# Mutational analysis of a nanobody designed against ferredoxin

A glutamate projects from a helix of ferredoxin, the target, into a cluster of hydrogen-bond donors on CDR1 and CDR2 of the starting nanobody. Nearby, a valine and a proline offer a nonpolar patch bordered by exposed backbone.

Target sequence: MAYVITERCASTKDASCTRVCPVECIHPTPDEPGYATAEQLYIDPDECIDCDACMEACPVDAIYPERRLPAEFADAAQRNAKYYA

Starting binder sequence: EVQLVESGGGVVQPGGSLRLSCAASGFTSRRYWDYWYRQAAGIERELIASISSRGRTRYVDSVKGRFTISRDNSENTMYLQMNSLRAEDTGLYYCARVERLYGGGYGYGRYWGQGTLVTVSS

Computed backbone of the complex, before any changes:
Amino acid sequence: MAYVITERCASTKDASCTRVCPVECIHPTPDEPGYATAEQLYIDPDECIDCDACMEACPVDAIYPERRLPAEFADAAQRNAKYYA
Amino acid sequence: EVQLVESGGGVVQPGGSLRLSCAASGFTSRRYWDYWYRQAAGIERELIASISSRGRTRYVDSVKGRFTISRDNSENTMYLQMNSLRAEDTGLYYCARVERLYGGGYGYGRYWGQGTLVTVSS
Repeated sequence: MAYVITERCASTKDASCTRVCPVECIHPTPDEPGYATAEQLYIDPDECIDCDACMEACPVDAIYPERRLPAEFADAAQRNAKYYA
Repeated sequence: EVQLVESGGGVVQPGGSLRLSCAASGFTSRRYWDYWYRQAAGIERELIASISSRGRTRYVDSVKGRFTISRDNSENTMYLQMNSLRAEDTGLYYCARVERLYGGGYGYGRYWGQGTLVTVSS
């Protein structure tokens, strides 16, 4: 089961999560084209290994395991997956 | 200057055990995430185990129950205990550390050791 970045990320796009991810499944990173224009960052659900590092690092608590995704962010899992589709 | 140095690799028979060490020096932050990766010939380097800044451990399925990652913060060293070794565990083993100096995507550094070779053969 993957972790999901919610729209709480949109106001900051802190990107700590991209630095701690051991499989580099979070994009766009600050060094990638499209970072400045992306509305938020996105986790690739097919590559995520459920390691919790990204949630631990996020300063605005934007990241949740899919099974504990708050109802206010119900569309977030689909939004992350669509970015990689 | 920060540095990671692996040791403990060697030749071992199938079913045997090895303990790898990763000595860290020069790091100033207390917020860091540590990882072990391995690379077999002709294959991309793969994550095998992680230990978070709060000490939570994770393993990929191929090593669960056989390998244990741990960390001794007083010795500034992390370890990989490898049991029940198989021929397919042969490869170059790398430790890695992500250190947080300050917040934001530019406040982190990722560092790699040089690798230590593990050969599992009869």

Structures and outcomes alike are computed rather than measured, each effect coming from a comparison of predicted interfaces. Numbering is sequential along each chain and follows no antibody scheme. Each round mutates the incumbent, the best binder so far, and mutations are carried forward only when they improve on it.

## 1. p.Trp33Phe

For the p.Trp33Phe variant, predicted affinity declines. In CDR1, Trp33 rests against target Val20, Ala53 and Ala57 and hydrogen-bonds to Glu56. Phenylalanine is smaller and lacks the indole NH, which may explain the decline, although the variant cannot be placed reliably.

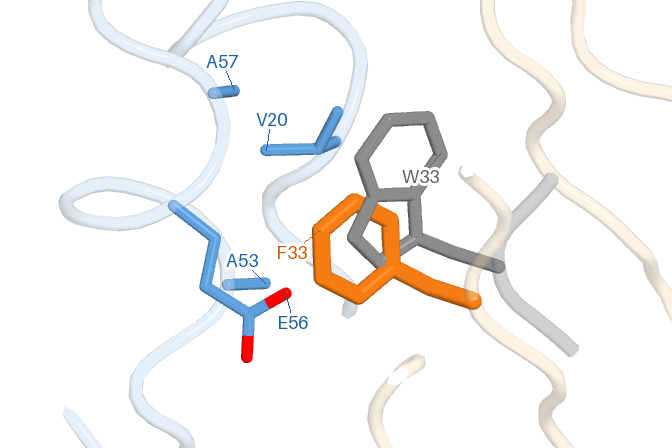
The p.Trp33Phe mutation, with the old side chain gray, the new one orange, and target Val20, Ala53, Glu56 and Ala57 blue. Each close-up shows one of several predicted models, with close polar atoms joined by dashes; the text goes by what most predictions agree on, which may be fewer bonds.

## 2. p.Arg110Ile

With the incumbent as the baseline, p.Arg110Ile sharply lowers predicted affinity. Arg110 in CDR3 hydrogen-bonds to the backbone of target Arg19 and Cys21. An isoleucine side chain cannot do this, a plausible cause, though the variant's binding geometry is uncertain.

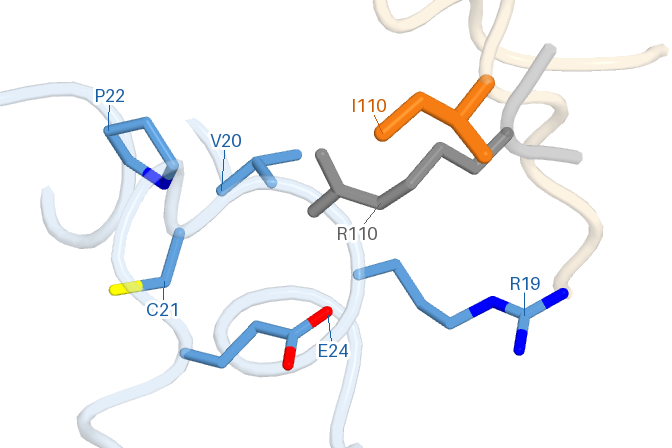
The p.Arg110Ile mutation beside target Arg19, Cys21 and Glu24.

## 3. p.Arg58His

With p.Arg58His applied, binding is predicted to be enhanced. In CDR2, Arg58 touches target Cys51 and hydrogen-bonds to the Asp50 backbone. Histidine keeps the Cys51 contact, lies against target Ile49 and bonds to that residue's backbone instead. The shorter side chain may fit this loop better. The variant becomes the incumbent.

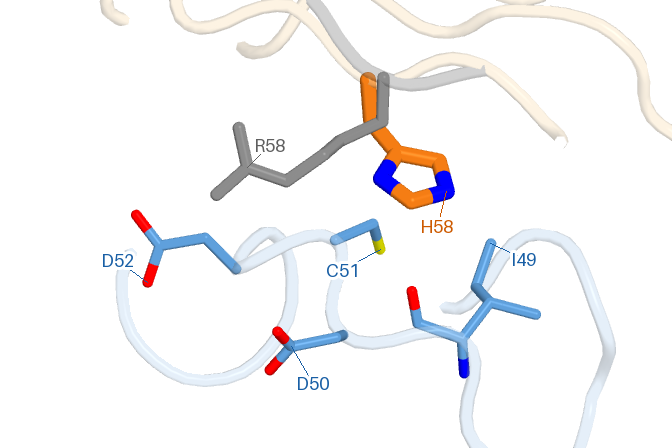
The p.Arg58His mutation beside target Ile49, Asp50 and Cys51.

## 4. p.Arg110Gln

This round tries p.Arg110Gln; modelled binding drops. The bonds from binder Arg110 to the target backbone at Arg19 and Cys21 give way to no persistent contact. Glutamine can donate hydrogen bonds, but probably lacks the necessary reach or charge.

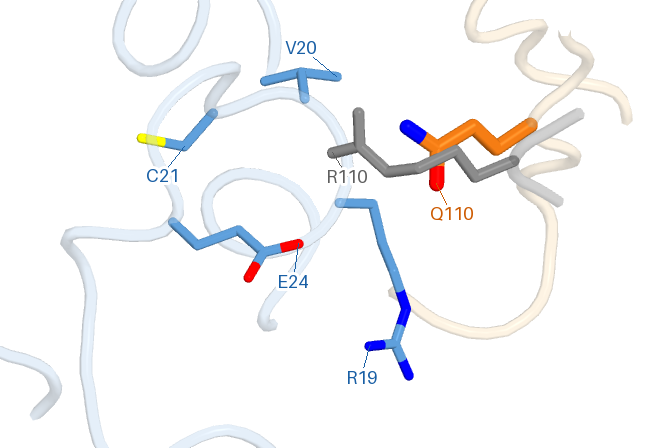
The p.Arg110Gln mutation near target Arg19 and Cys21.

## 5. p.Tyr35Val

The binder bearing p.Tyr35Val is predicted to engage the target far less tightly than the incumbent does. Tyr35 in CDR1 hydrogen-bonds to the backbone of target Val20 and leans on Pro22. Valine is probably too short for this role and has no hydroxyl; no dependable structure emerges for the variant complex.

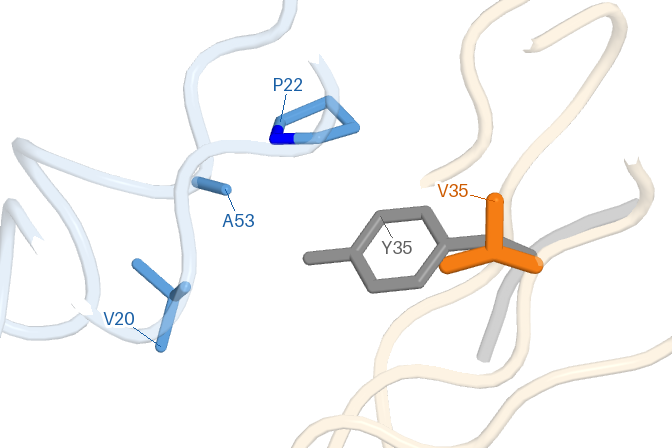
The p.Tyr35Val variant overlaid on the earlier design's pose, with target Val20, Pro22 and Ala53.

## 6. p.Tyr108His

For the p.Tyr108His variant, computed affinity declines. Tyr108 in CDR3 covers target Ser16, Arg19 and Val20 and hydrogen-bonds to Ser16. Histidine retains all but the Val20 contact, while binder Gly105 loses its backbone bonds to target Asp14 and Arg19. The larger ring may both shield the valine and steady the binder loop.

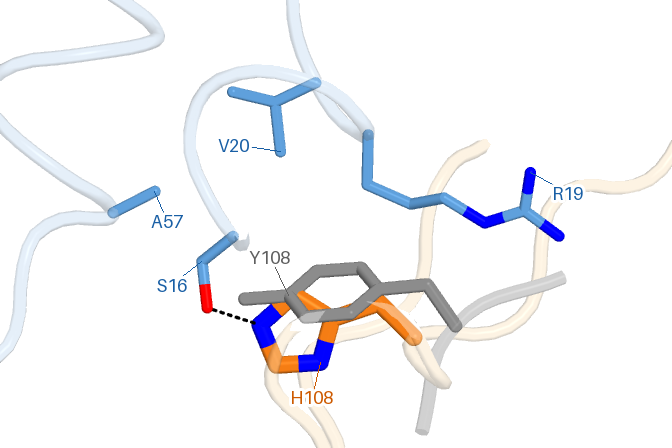
The p.Tyr108His mutation beside target Ser16, Arg19 and Val20.

## 7. p.Trp33Leu

Relative to the incumbent, p.Trp33Leu greatly lowers predicted affinity. Binder Trp33 spans target Val20, Ala53, Glu56 and Ala57, whereas the leucine variant has no trustworthy placement. Together with the milder setback for phenylalanine, this suggests that a broad aromatic face matters, probably along with the indole's bond to Glu56.

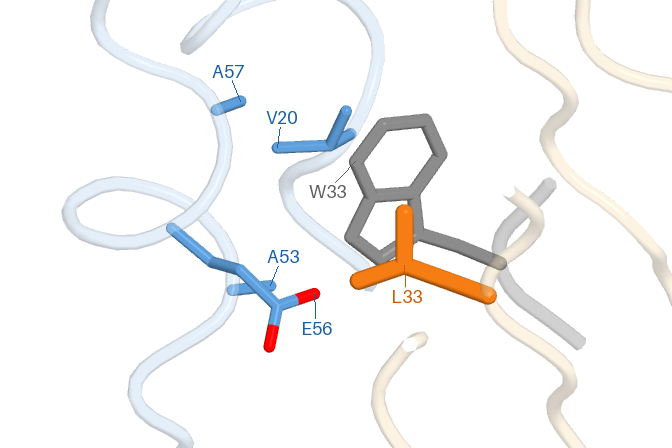
The p.Trp33Leu mutation among target Val20, Ala53, Glu56 and Ala57.

## 8. p.Arg110Glu

With p.Arg110Glu applied, binding is expected to be much reduced. Glutamate only grazes target Arg19, forfeiting the arginine's bonds to the Arg19 and Cys21 backbone, although the backbone of binder Tyr108 gains a bond to Arg19. A carboxylate cannot donate to carbonyls and is probably repelled by this acidic target.

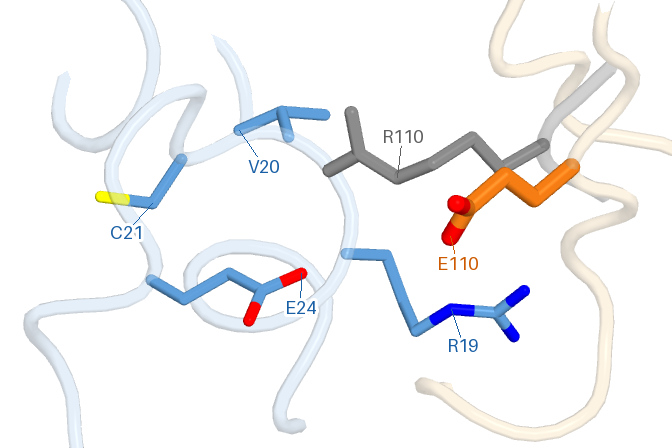
The p.Arg110Glu mutation near target Arg19, Cys21 and Glu24.

## 9. p.Arg30Thr, p.His58Arg and p.Tyr108Ile

This round combines p.Arg30Thr, p.His58Arg and p.Tyr108Ile; modelled binding drops steeply. In the incumbent, Arg30 of CDR1 has no lasting target contact, His58 meets target Ile49 and Cys51, and Tyr108 covers target Ser16, Arg19 and Val20. The variant's contacts cannot be established. Reversing round 3 and removing the tyrosine ring may both contribute, but their effects are inseparable here.

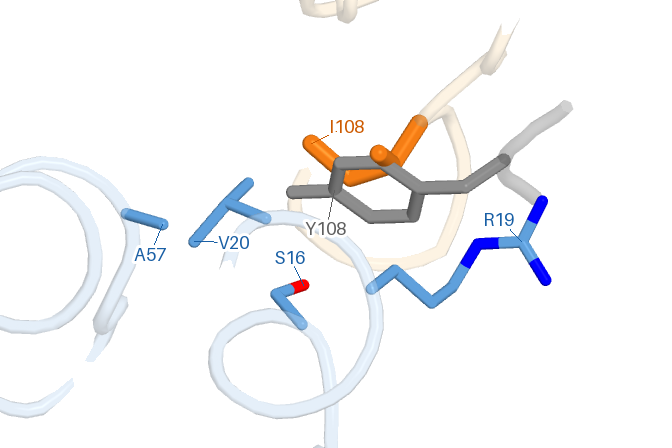
The p.Tyr108Ile mutation near target Ser16, Arg19 and Val20.

## 10. p.His58Val

The binder bearing p.His58Val is predicted to engage the target about as tightly as the incumbent does. Valine preserves contact with target Ile49 and Cys51 without histidine's hydrogen bond, suggesting that compact packing suffices. Other shifts may offset one another: binder Arg56 moves its salt bridge from target Asp52 to Asp50, binder Arg31 bonds to the target's Glu56 backbone, and binder Tyr106 leaves target Pro30. His58 stays.

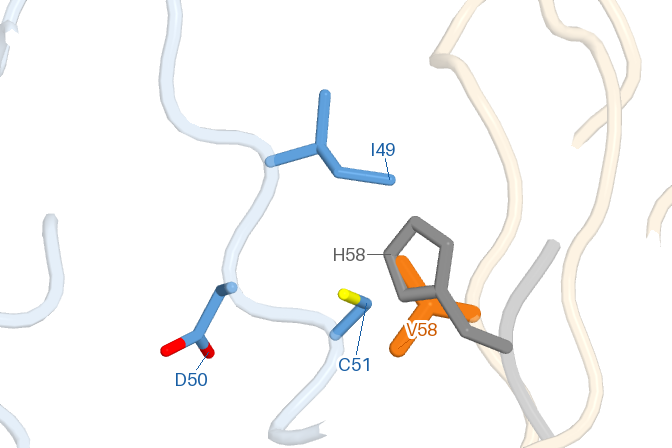
The p.His58Val mutation beside target Ile49, Asp50 and Cys51.

## 11. p.Gly105Trp

For the p.Gly105Trp variant, predicted affinity improves. Gly105 in CDR3 offers only backbone hydrogen bonds, to target Asp14 and Arg19. Tryptophan keeps the latter, bonds to target Thr18 and spreads across Ala15, Arg19, Pro30 and Asp31. The newly buried surface probably outweighs losing the Asp14 bond and the contact of binder Tyr106 with Pro30. The mutation is carried forward.

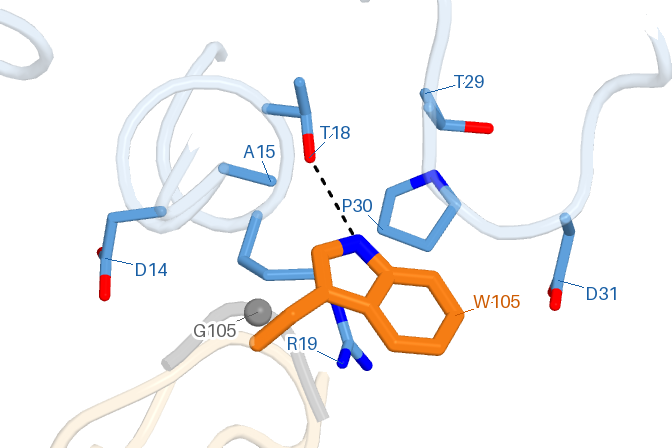
The p.Gly105Trp mutation among target Ala15, Thr18, Arg19, Pro30 and Asp31.

## 12. p.Arg56Asn

Against the incumbent, p.Arg56Asn keeps predicted affinity near baseline. The salt bridge from Arg56 in CDR2 to target Asp52 becomes a hydrogen bond from asparagine, so a neutral polar partner appears adequate. The incumbent is unchanged.

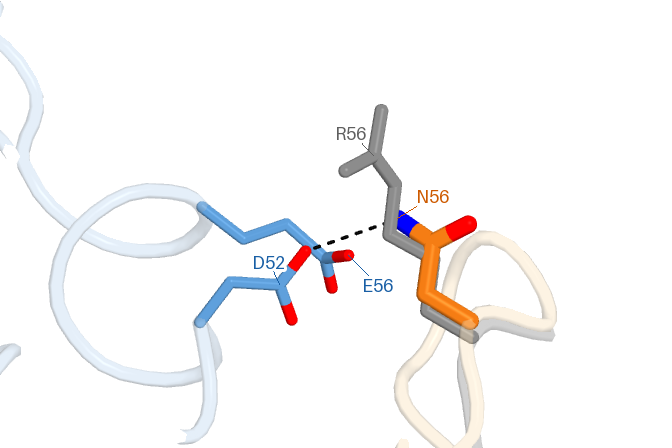
The p.Arg56Asn mutation beside target Asp52 and Glu56.

## 13. p.Arg54Lys, p.His58Tyr and p.Trp105Lys

With p.Arg54Lys, p.His58Tyr and p.Trp105Lys applied, binding is predicted to be greatly reduced. In CDR2, Lys54 still touches target Glu56 but loses the backbone bond that Arg54 made. Binder Tyr58 meets target Ile49 and Cys51, whereas the incumbent's histidine now rests on Asp50 and Cys51, and binder Leu47 loses Ile49. Binder Lys105 merely brushes target Asp14. Losing the tryptophan's broad footprint is a plausible cause, though not an isolated one.

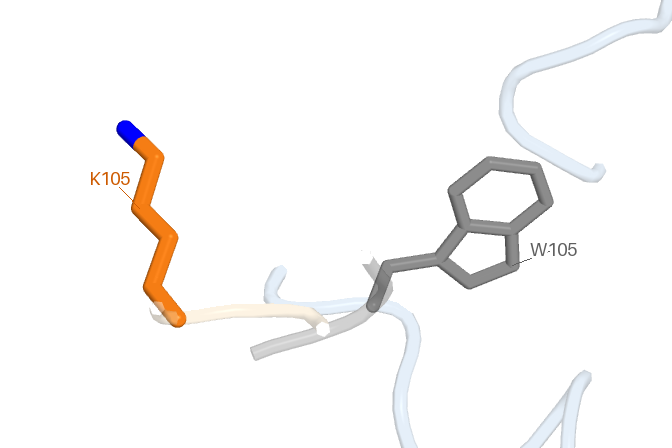
The p.Trp105Lys mutation, with the old binder overlaid on the new pose and no target residue close enough to draw.

## 14. p.Arg54Ser

This round tries p.Arg54Ser; modelled binding holds roughly steady. Serine keeps the arginine's backbone bond to target Glu56 and adds a side-chain bond, while the side chain of binder Ser53 lets go of that glutamate. The exchange appears even, and the mutation is not adopted.

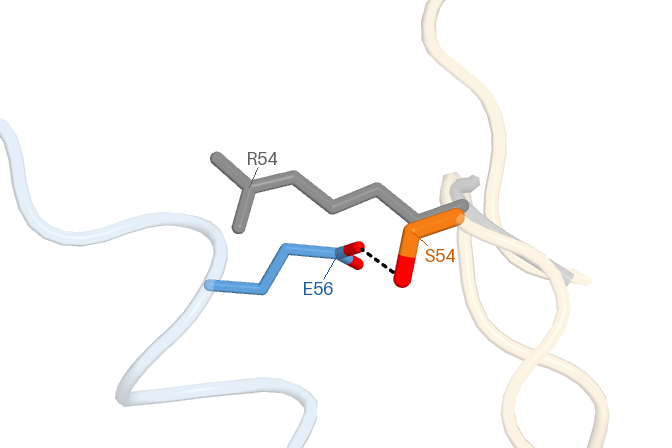
The p.Arg54Ser mutation beside target Glu56.

## 15. p.His58Trp

The binder bearing p.His58Trp is predicted to engage the target far less tightly than the incumbent does. Histidine rests on target Asp50 and Cys51; tryptophan contacts Ile49 and Cys51 and bonds to the Ile49 backbone, while binder Leu47 loses target Val23. These contacts hardly explain so large a decline, although the bulky indole may disturb neighbouring packing.

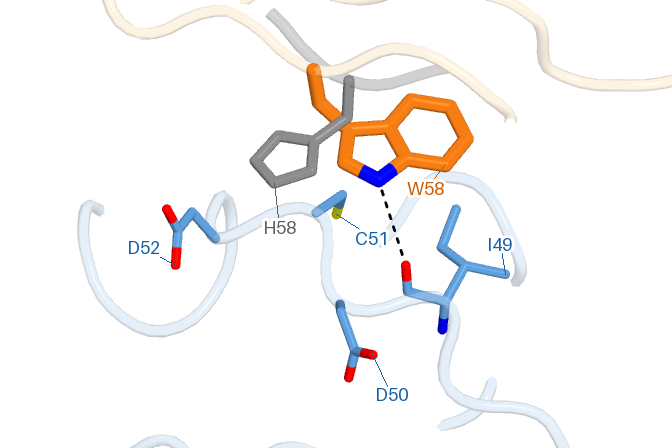
The p.His58Trp mutation beside target Ile49, Asp50 and Cys51.

## 16. p.Tyr35Met

For the p.Tyr35Met variant, computed affinity declines sharply. Methionine has neither the ring that binder Tyr35 sets against target Pro22 nor a hydroxyl for the Val20 backbone, and the variant's orientation is unresolved. As with valine, hydrophobicity alone seems insufficient.

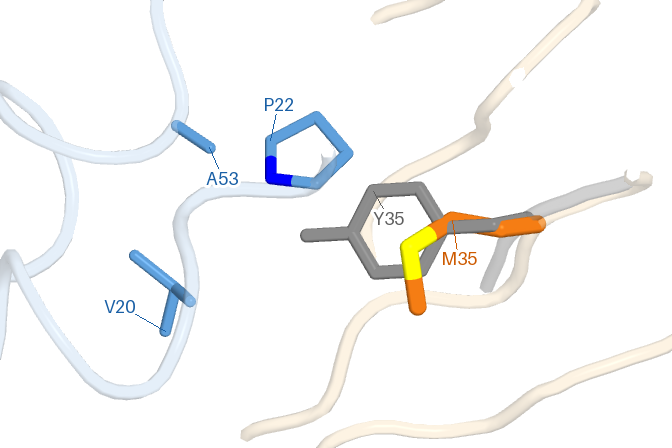
The p.Tyr35Met variant overlaid on the earlier design's pose, with target Val20, Pro22 and Ala53.

## 17. p.Tyr35Trp, p.Ser52Thr and p.Arg54Ile

With the incumbent as the baseline, p.Tyr35Trp, p.Ser52Thr and p.Arg54Ile together lower predicted affinity. Binder Trp35 covers target Val20 and Pro22 without tyrosine's hydrogen bond. In CDR2, Thr52 keeps serine's bond to target Glu56 and adds packing there and on Ala53, while Ile54 touches Glu56 without the former backbone bond. Binder Arg110 gains a salt bridge to target Glu24, but binder Leu47 parts from target Val23 and Ile49, and binder Val98 from target Val20. The losses appear to dominate, though no single mutation can be blamed.

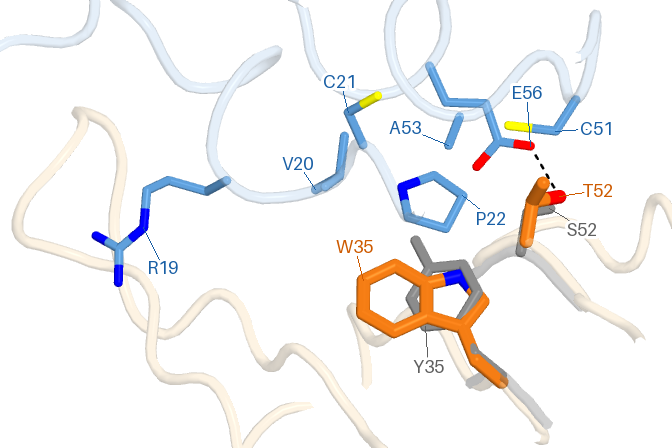
The p.Tyr35Trp and p.Ser52Thr mutations among target Val20, Pro22, Ala53 and Glu56.

## 18. p.Ser50Thr, p.Arg54Ser and p.Arg56Asn

With p.Ser50Thr, p.Arg54Ser and p.Arg56Asn applied, binding is expected to be enhanced. In CDR2, Ser50 scarcely reaches target Cys51, whereas threonine settles against Pro22. Binder Ser54 and Asn56 hydrogen-bond to target Glu56 and Asp52, respectively, as in rounds 14 and 12. Each is about neutral alone, so threonine's extra methyl group may help, but a joint effect cannot be excluded. All three mutations are kept.

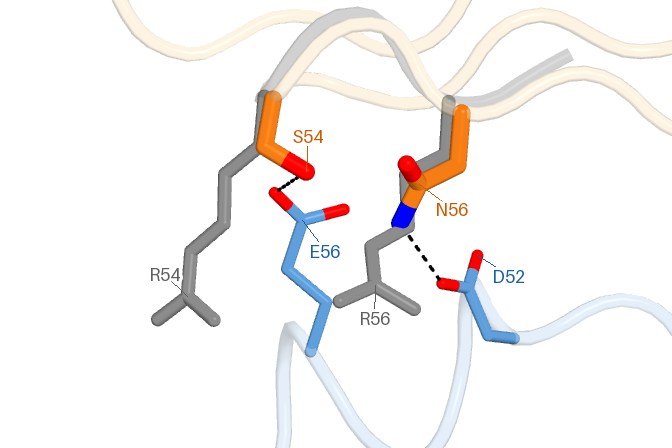
The p.Arg54Ser and p.Arg56Asn mutations beside target Asp52 and Glu56.

## 19. p.Val98Glu

This round tries p.Val98Glu; modelled binding drops steeply. Val98 in CDR3 makes a nonpolar contact with target Val20. Burying a carboxylate there would probably be costly, although the variant yields no reliable arrangement to confirm this.

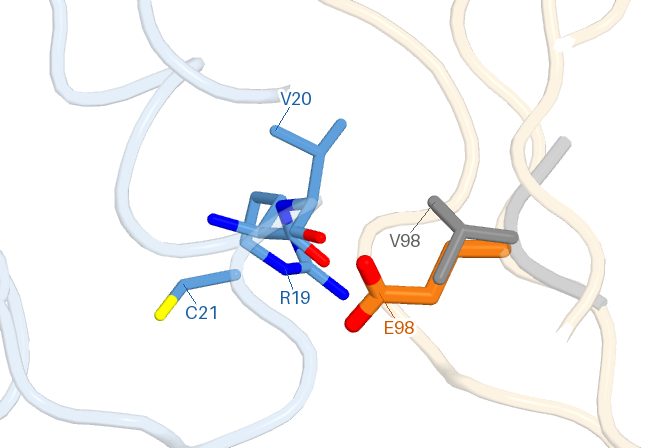
The p.Val98Glu variant overlaid on the earlier design's pose, with target Arg19, Val20 and Cys21.

## The final design and the target's preferences

The best design is that of round 18, carrying p.Ser50Thr, p.Arg54Ser, p.Arg56Asn, p.Arg58His and p.Gly105Trp. It is predicted to bind far better than the starting nanobody, through a confidently modelled interface.

Final binder sequence: EVQLVESGGGVVQPGGSLRLSCAASGFTSRRYWDYWYRQAAGIERELIATISSSGNTHYVDSVKGRFTISRDNSENTMYLQMNSLRAEDTGLYYCARVERLYGGWYGYGRYWGQGTLVTVSS

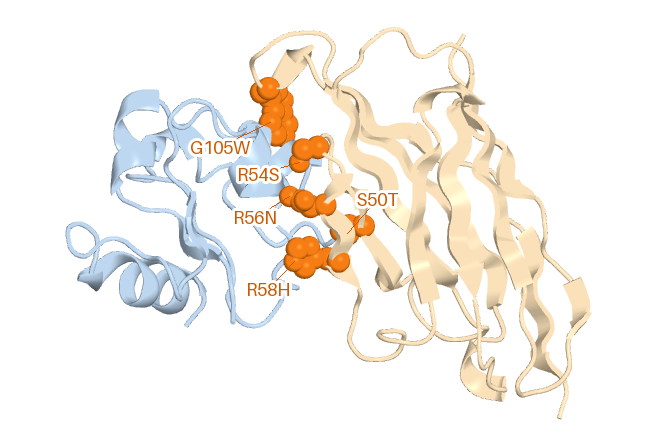
The final complex, with the target pale blue, the binder pale orange and the side chains that differ from the start as orange spheres.

The predictions favor a binder that surrounds target Val20 and Pro22 with aromatic side chains able to donate hydrogen bonds, namely Trp33, Tyr35 and Tyr108, supported by a nonpolar Val98. They also favor a long cationic donor, Arg110, for the target backbone at Arg19 and Cys21, and tryptophan at binder position 105 to cover target Ala15, Arg19 and Pro30. Framework residues Tyr37 and Leu47 also contact target Pro22, but remain untested.

In CDR2, the predictions favor a compact residue at position 58, histidine or valine, and accept neutral polar side chains opposite target Asp52 and Glu56, with binder Thr50, Ser54 and Asn56 preferred as a set. They disfavor shrinking the aromatics at binder positions 33, 35 and 108, replacing Arg110, placing tryptophan at position 58, and introducing glutamate at position 98 or 110.